Client: The target is a response regulatory domain-containing protein from Paenibacillus.

Target sequence: MRAILVDDEQLALRQLRQMLECDVGGVEVIEMCMDPSQVVDMTTKHQPDVVFLDIHMPGINGLQLGEQLQSAVPGTEIVFVTGCGQCTADAFKLNALDYILKPIQADRLRQTVQHLREKQKANEETDLNSQRH

Starting nanobody, numbered sequentially: QVQLQESGGGLVEAGGSLRLSCLGSGLSDNGILMGWFRQAPGKEREFVASILWDYGVTNYADSVKGRFTISRDNAKNTVYLQMSSLKPEDTAVYYCAGLLRRRPTVWGQGTQVTVSS

Folding the sequences together gives this model.
Amino acid sequence: MRAILVDDEQLALRQLRQMLECDVGGVEVIEMCMDPSQVVDMTTKHQPDVVFLDIHMPGINGLQLGEQLQSAVPGTEIVFVTGCGQCTADAFKLNALDYILKPIQADRLRQTVQHLREKQKANEETDLNSQRH
Amino acid sequence: QVQLQESGGGLVEAGGSLRLSCLGSGLSDNGILMGWFRQAPGKEREFVASILWDYGVTNYADSVKGRFTISRDNAKNTVYLQMSSLKPEDTAVYYCAGLLRRRPTVWGQGTQVTVSS
Repeated sequence: MRAILVDDEQLALRQLRQMLECDVGGVEVIEMCMDPSQVVDMTTKHQPDVVFLDIHMPGINGLQLGEQLQSAVPGTEIVFVTGCGQCTADAFKLNALDYILKPIQADRLRQTVQHLREKQKANEETDLNSQRH
Repeated sequence: QVQLQESGGGLVEAGGSLRLSCLGSGLSDNGILMGWFRQAPGKEREFVASILWDYGVTNYADSVKGRFTISRDNAKNTVYLQMSSLKPEDTAVYYCAGLLRRRPTVWGQGTQVTVSS
């Protein structure tokens, strides 16, 4: 499973990468992005399975960036990460896989990764059924 | 299939209180973010309150802070909106909304709240 991480704080990126690759396992972090303006192009180029997207970045609303990603790269799941309870009205416009509060706990992140795996398995079954004409 | 059903709306005098309920089967297993929106006649639907299901963390529109409280009961698959110090401008149809895993956002059919002066 291939992931891109988006956060304006380098320490947050390194900690999440370590949790996904070492503590949880089964997730390869292929890019870490601190500049929100590059995220859509980076995601389009790499076609990851998931983007972990910080909601609260200076100068940008991560939910608006999530809308752009969902439109531009519909095959990629979005997991929002937030520092506290500022889940705005715009969150209800998105089809996100999960929302995670900071500080991120390994057991909670395992649940998110499990939901990602279940989503991928369901999509594979749907595609096979569609081909049985 | 998750369906949301609101109840508890009605007519109340200004300064009064109401409690809205939103029942949704499977919220405990699939709920990410639950919320309340409202729509007054001739206006766009506006955000009122939200709650992160797993964490219990809440958010409110400025117009309702200190007067409204959102909560949930995992065992009952229910979200509540406790409304206090009601004003005529709170008159609207109130909608429950749910962001669920792997599904588009689900909306209830709405419940009318009317606040008389």

Consultant: The structures and effects I describe are computed predictions, plausible but untested by experiment.

Client: Is there any binding penalty from mutating alanine 97 to tryptophan?

Consultant: Yes, a penalty is predicted. Ala97 in CDR3 rests against the target's Phe92. Tryptophan keeps that contact and reaches the target's Ala91, but the binder's Leu33 and Ser50 lose Phe92. The bulky ring probably disrupts the pocket they share.

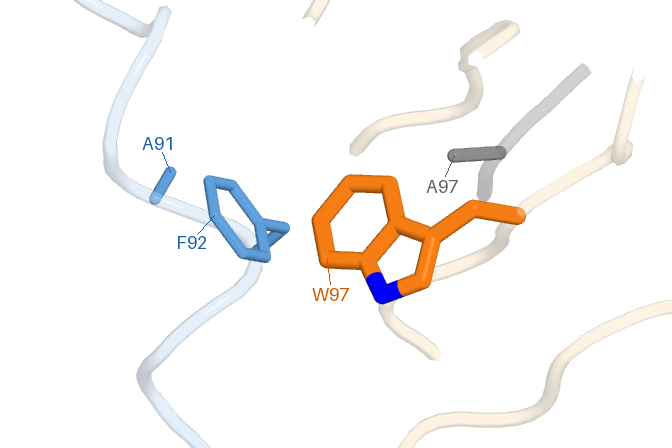
Alanine 97 to tryptophan near the target's Ala91 and Phe92, with the old side chain gray, the new one orange and target residues blue. Here and below, any dashes link polar atoms that lie close in one sampled model; the text goes by what most predictions agree on, which may be fewer bonds.

Client: Does mutating arginine 101 to tryptophan and arginine 103 to serine hurt binding?

Consultant: No, predicted binding is essentially unchanged. At CDR3 position 101, tryptophan gives up a salt bridge to the target's Asp98, but still hydrogen-bonds to its His115 and adds contact with its Leu97 and Glu118, perhaps compensating. Position 103 only grazes the target's Asn95 either way.

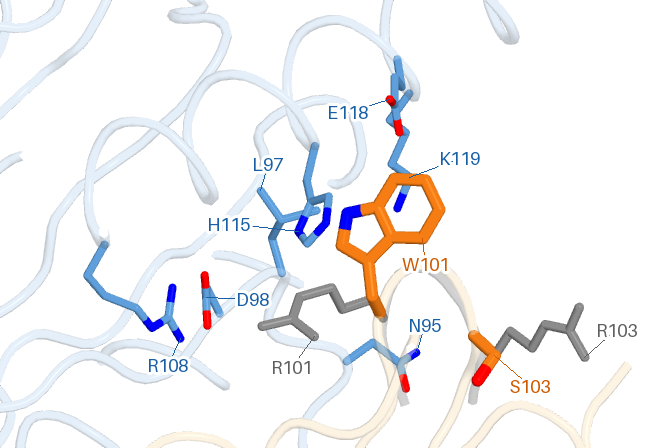
Arginine 101 to tryptophan and arginine 103 to serine, with target residues including Asn95, Leu97, Asp98 and His115.

Client: Could methionine 34 to isoleucine weaken the interaction?

Consultant: Unlikely; it should stay similar in the model. Both hydrophobic side chains at this CDR1 position merely brush the target's Phe92, so little changes.

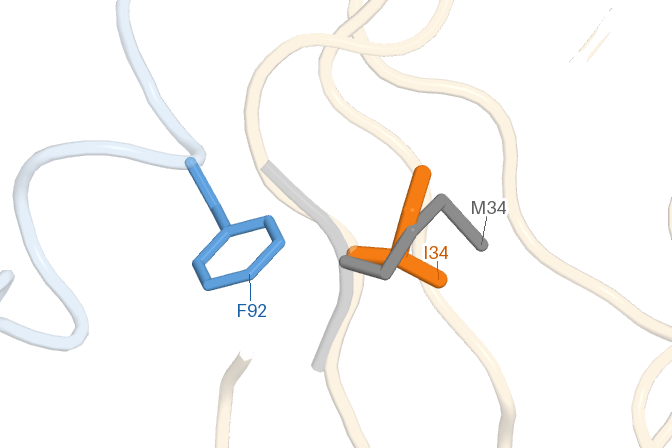
Methionine 34 to isoleucine near the target's Phe92.

Client: Is leucine 99 to methionine a gain or a loss?

Consultant: A predicted gain, making this the best design so far. Leu99 in CDR3 only skims the target, whereas methionine settles against its Ala91 and Ala96. The longer, flexible chain probably reaches these small hydrophobic residues more easily. The binder's Leu33 and Ser50 also pick up the target's Thr88.

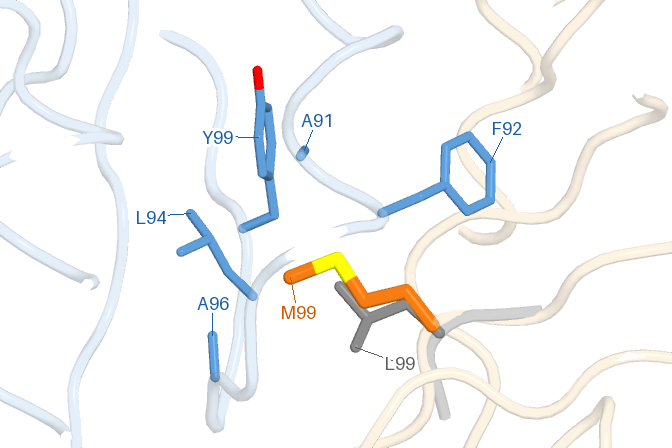
Leucine 99 to methionine, with target residues including Ala91, Phe92 and Ala96.

Client: How does arginine 101 to leucine compare with the best design so far?

Consultant: It is expected to underperform. Arg101 now hydrogen-bonds to the target's Leu97 backbone and His115, and pairs with its Asp98. Leucine retains only a nonpolar contact with His115. Unlike arginine or tryptophan, its side chain cannot donate a hydrogen bond, which may explain the loss.

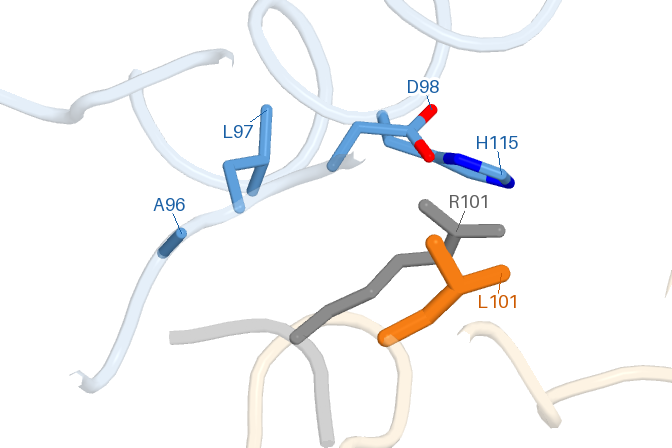
Arginine 101 to leucine beside the target's Leu97, Asp98 and His115.

Client: Any binding penalty from threonine 105 to methionine?

Consultant: Yes, the model predicts one. Thr105 in CDR3 lies against the target's Phe92 and hydrogen-bonds to its backbone. Methionine preserves only the packing, and the binder's Arg101 loses its bonds to the target's Leu97 and His115. Threonine's hydroxyl may help anchor the loop.

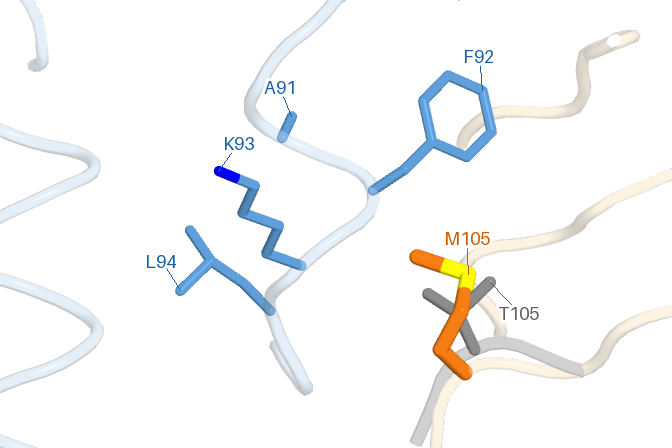
Threonine 105 to methionine, with target residues including Ala91 and Phe92.

Client: Does arginine 103 to phenylalanine hurt binding?

Consultant: No, computed binding stays about level. The arginine has just a glancing contact with the target's Asn95, and phenylalanine finds no lasting partner. This side chain seems to contribute little, so Arg103 stays.

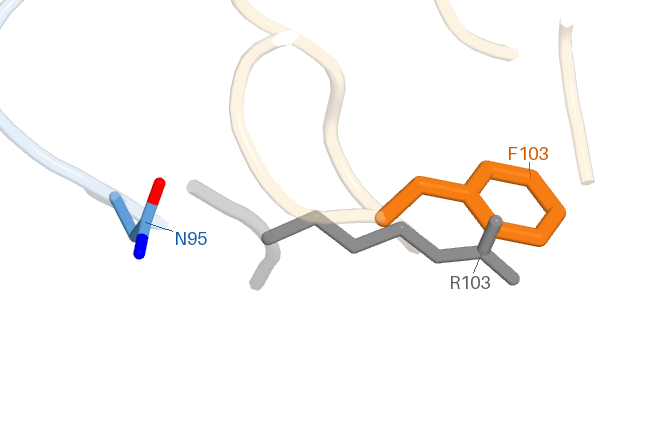
Arginine 103 to phenylalanine near the target's Asn95.

Client: Could leucine 33 to methionine with proline 104 to isoleucine weaken the interaction?

Consultant: Yes, weakening is predicted. At CDR1 position 33, methionine keeps the target's Phe92 but trades its Thr88 for Ala91. Position 104 remains at the fringe, though removing proline could loosen CDR3, where the binder's Arg101 and Arg102 each lose a contact. Either mutation could be responsible.

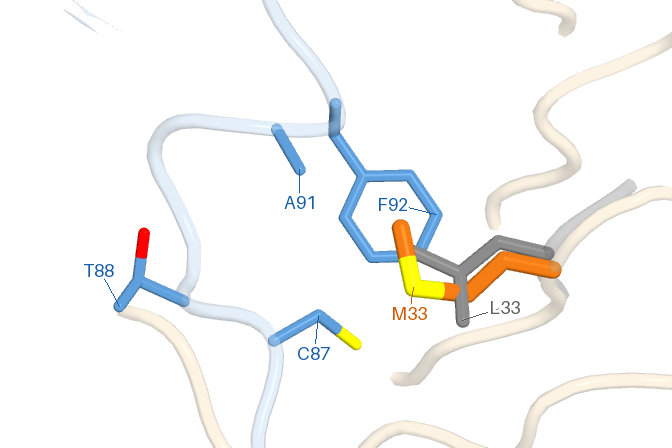
Leucine 33 to methionine among the target's Cys87, Thr88, Ala91 and Phe92.

Client: Is methionine 34 to proline a gain or a loss?

Consultant: A large predicted loss. The variant has no reliable binding arrangement, so I cannot describe new contacts. Met34 hardly meets the target and isoleucine is tolerated here, so proline probably disturbs the binder's own backbone, with its rigid ring and missing amide hydrogen.

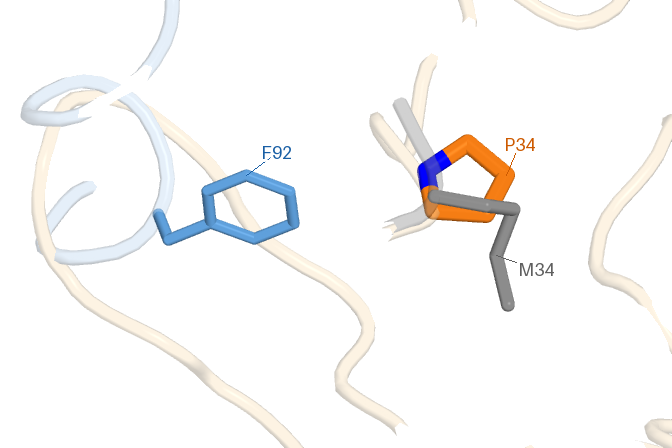
Methionine 34 to proline, overlaid on the earlier design's pose, near the target's Phe92.

Client: How does leucine 33 to proline compare with the best design so far?

Consultant: It is expected to fall far behind. Proline keeps the target's Phe92 and reaches its Tyr99 but loses Thr88. Next door, the binder's Ile32 leaves the target's Asp98 and Tyr99, suggesting that proline reshapes CDR1.

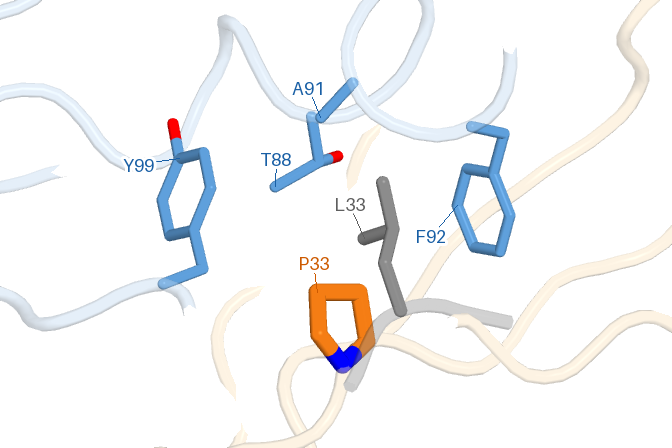
Leucine 33 to proline with the target's Thr88, Ala91, Phe92 and Tyr99.

Client: Any binding penalty from serine 28 to glycine?

Consultant: None; it's a predicted bonus, and Gly28 joins Met99 in the best design so far. Neither residue at this CDR1 position holds onto the target. Elsewhere, the binder's Tyr55 gains the target's Arg108 and its Asn59 hydrogen-bonds to the target's Thr88, while Met99 loses the target's Ala96. Glycine's backbone freedom may help indirectly.

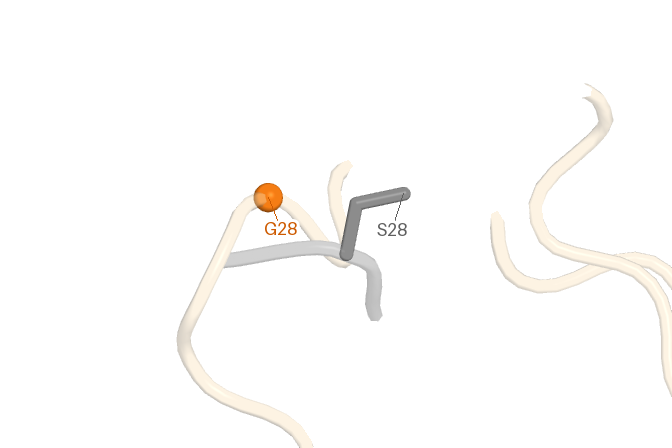
Serine 28 to glycine, with no target residue close enough to draw.

Client: Does serine 50 to valine with tyrosine 55 to arginine hurt binding?

Consultant: Yes, severely, in the prediction. Both sit in CDR2. Valine keeps the target's Phe92 but cannot make serine's hydrogen bond to its Thr88. Tyr55 lies across the target's Ile100, Leu101 and Arg108 and bonds to the Leu101 backbone. Arginine forfeits that fit and brings positive charge near Arg108. I cannot separate the two effects.

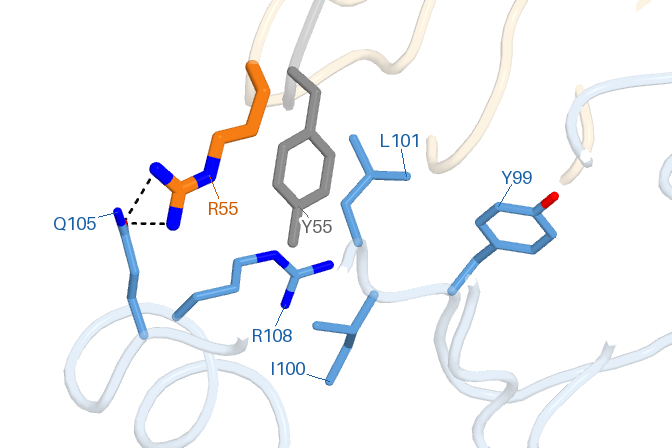
Tyrosine 55 to arginine, with target residues including Ile100, Leu101 and Arg108.

Client: Could glycine 31 to valine with glycine 98 to alanine weaken the interaction?

Consultant: Unlikely; they are predicted to strengthen it, and both enter the best design so far. Position 31 in CDR1 stays clear of the target, and position 98 in CDR3 remains marginal to its Phe92, so contacts don't explain the gain. Replacing glycines may steady the loops, but neither mutation can be credited alone.

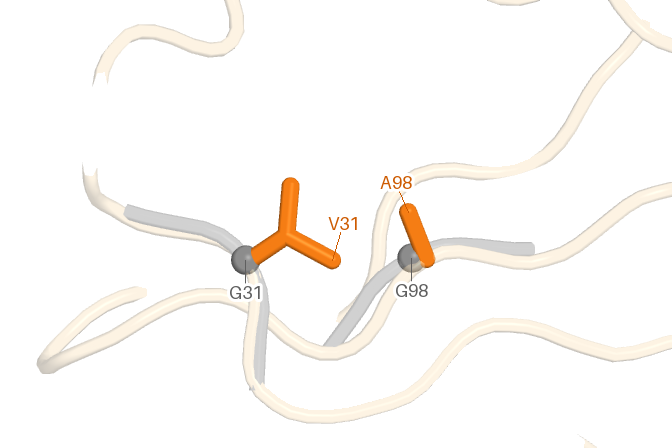
Glycine 98 to alanine and glycine 31 to valine, with no target residue close enough to draw.

Client: Is isoleucine 32 to serine with serine 50 to glycine a gain or a loss?

Consultant: A heavy loss, the model suggests. Ile32 in CDR1 leans on the target's Asp98 and Tyr99, and serine largely withdraws from them. Glycine at 50 gives up the target's Thr88 hydrogen bond and Phe92 packing. Several CDR3 hydrogen bonds vanish too. Both smaller residues probably leave gaps, though their shares are unknown.

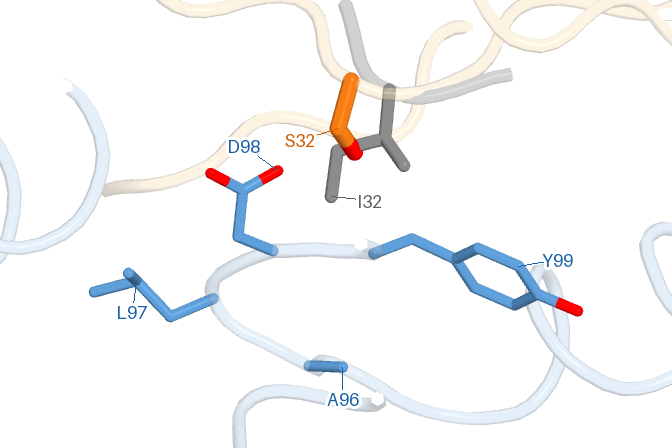
Isoleucine 32 to serine, with target residues including Asp98 and Tyr99.

Client: How does arginine 101 to tyrosine compare with the best design so far?

Consultant: It is predicted to do much worse. Tyrosine hydrogen-bonds to the target's Asp98 and Arg108, but loses the salt bridge, the Leu97 contacts and the hydrogen bond to His115. The tryptophan variant, which also changes position 103, holds level without the salt bridge, so engaging Leu97 and bonding to His115 may matter more than charge.

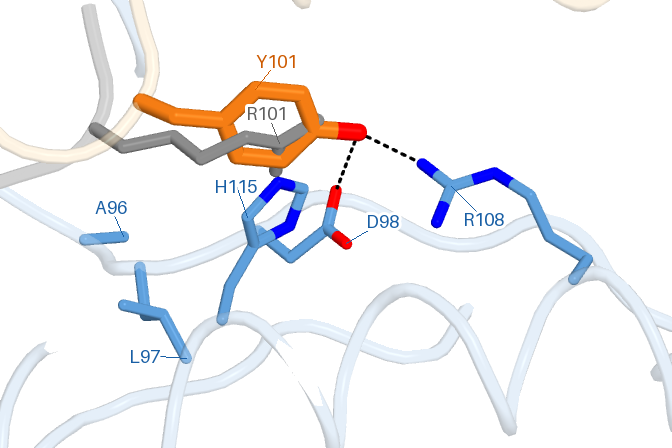
Arginine 101 to tyrosine among the target's Leu97, Asp98, Arg108 and His115.

Client: Any binding penalty from leucine 33 to serine?

Consultant: Yes, one is expected. Serine scarcely reaches the target's Phe92, and both it and the binder's Asn59 lose the target's Thr88. Methionine and proline at 33 also miss Thr88, so leucine's shape seems suited to spanning it and Phe92.

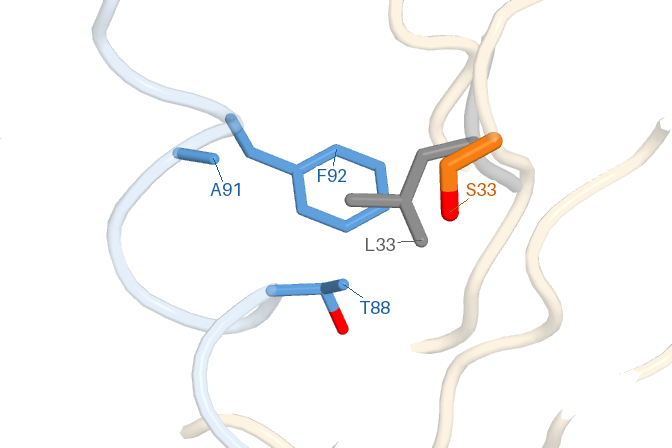
Leucine 33 to serine near the target's Thr88, Ala91 and Phe92.

Client: Which design is best overall?

Consultant: The one combining serine 28 to glycine, glycine 31 to valine, glycine 98 to alanine and leucine 99 to methionine. It is predicted to bind far better than the start, with a confidently modelled interface.

Final sequence: QVQLQESGGGLVEAGGSLRLSCLGSGLGDNVILMGWFRQAPGKEREFVASILWDYGVTNYADSVKGRFTISRDNAKNTVYLQMSSLKPEDTAVYYCAAMLRRRPTVWGQGTQVTVSS

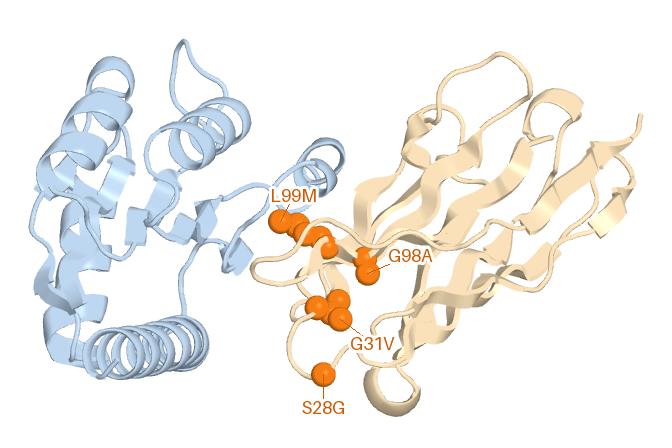
The final complex, with the target pale blue, the binder pale orange and side chains that differ from the start as orange spheres.

Client: What does this target want from a binder?

Consultant: The predictions favor a close-fitting pocket around the target's Phe92, built from the binder's Leu33, Phe37, small Ala97 and flexible Met99, with hydroxyls at Ser50 and Thr105 bonding to the target's Thr88 and Phe92 backbone.

Along the target's strand from Asp98 to Leu101, they favor hydrophobic Ile32 and aromatic Tyr55, although the evidence for these and Ser50 comes from paired mutations. Binder position 101 suits a long hydrogen-bond donor, such as arginine, that reaches the target's Leu97 and His115.

Binder position 103 appears tolerant, and loop residues with little target contact can still help. The predictions argue against tryptophan at 97, proline at 33 or 34, serine at 33, leucine or tyrosine at 101, and methionine at 105.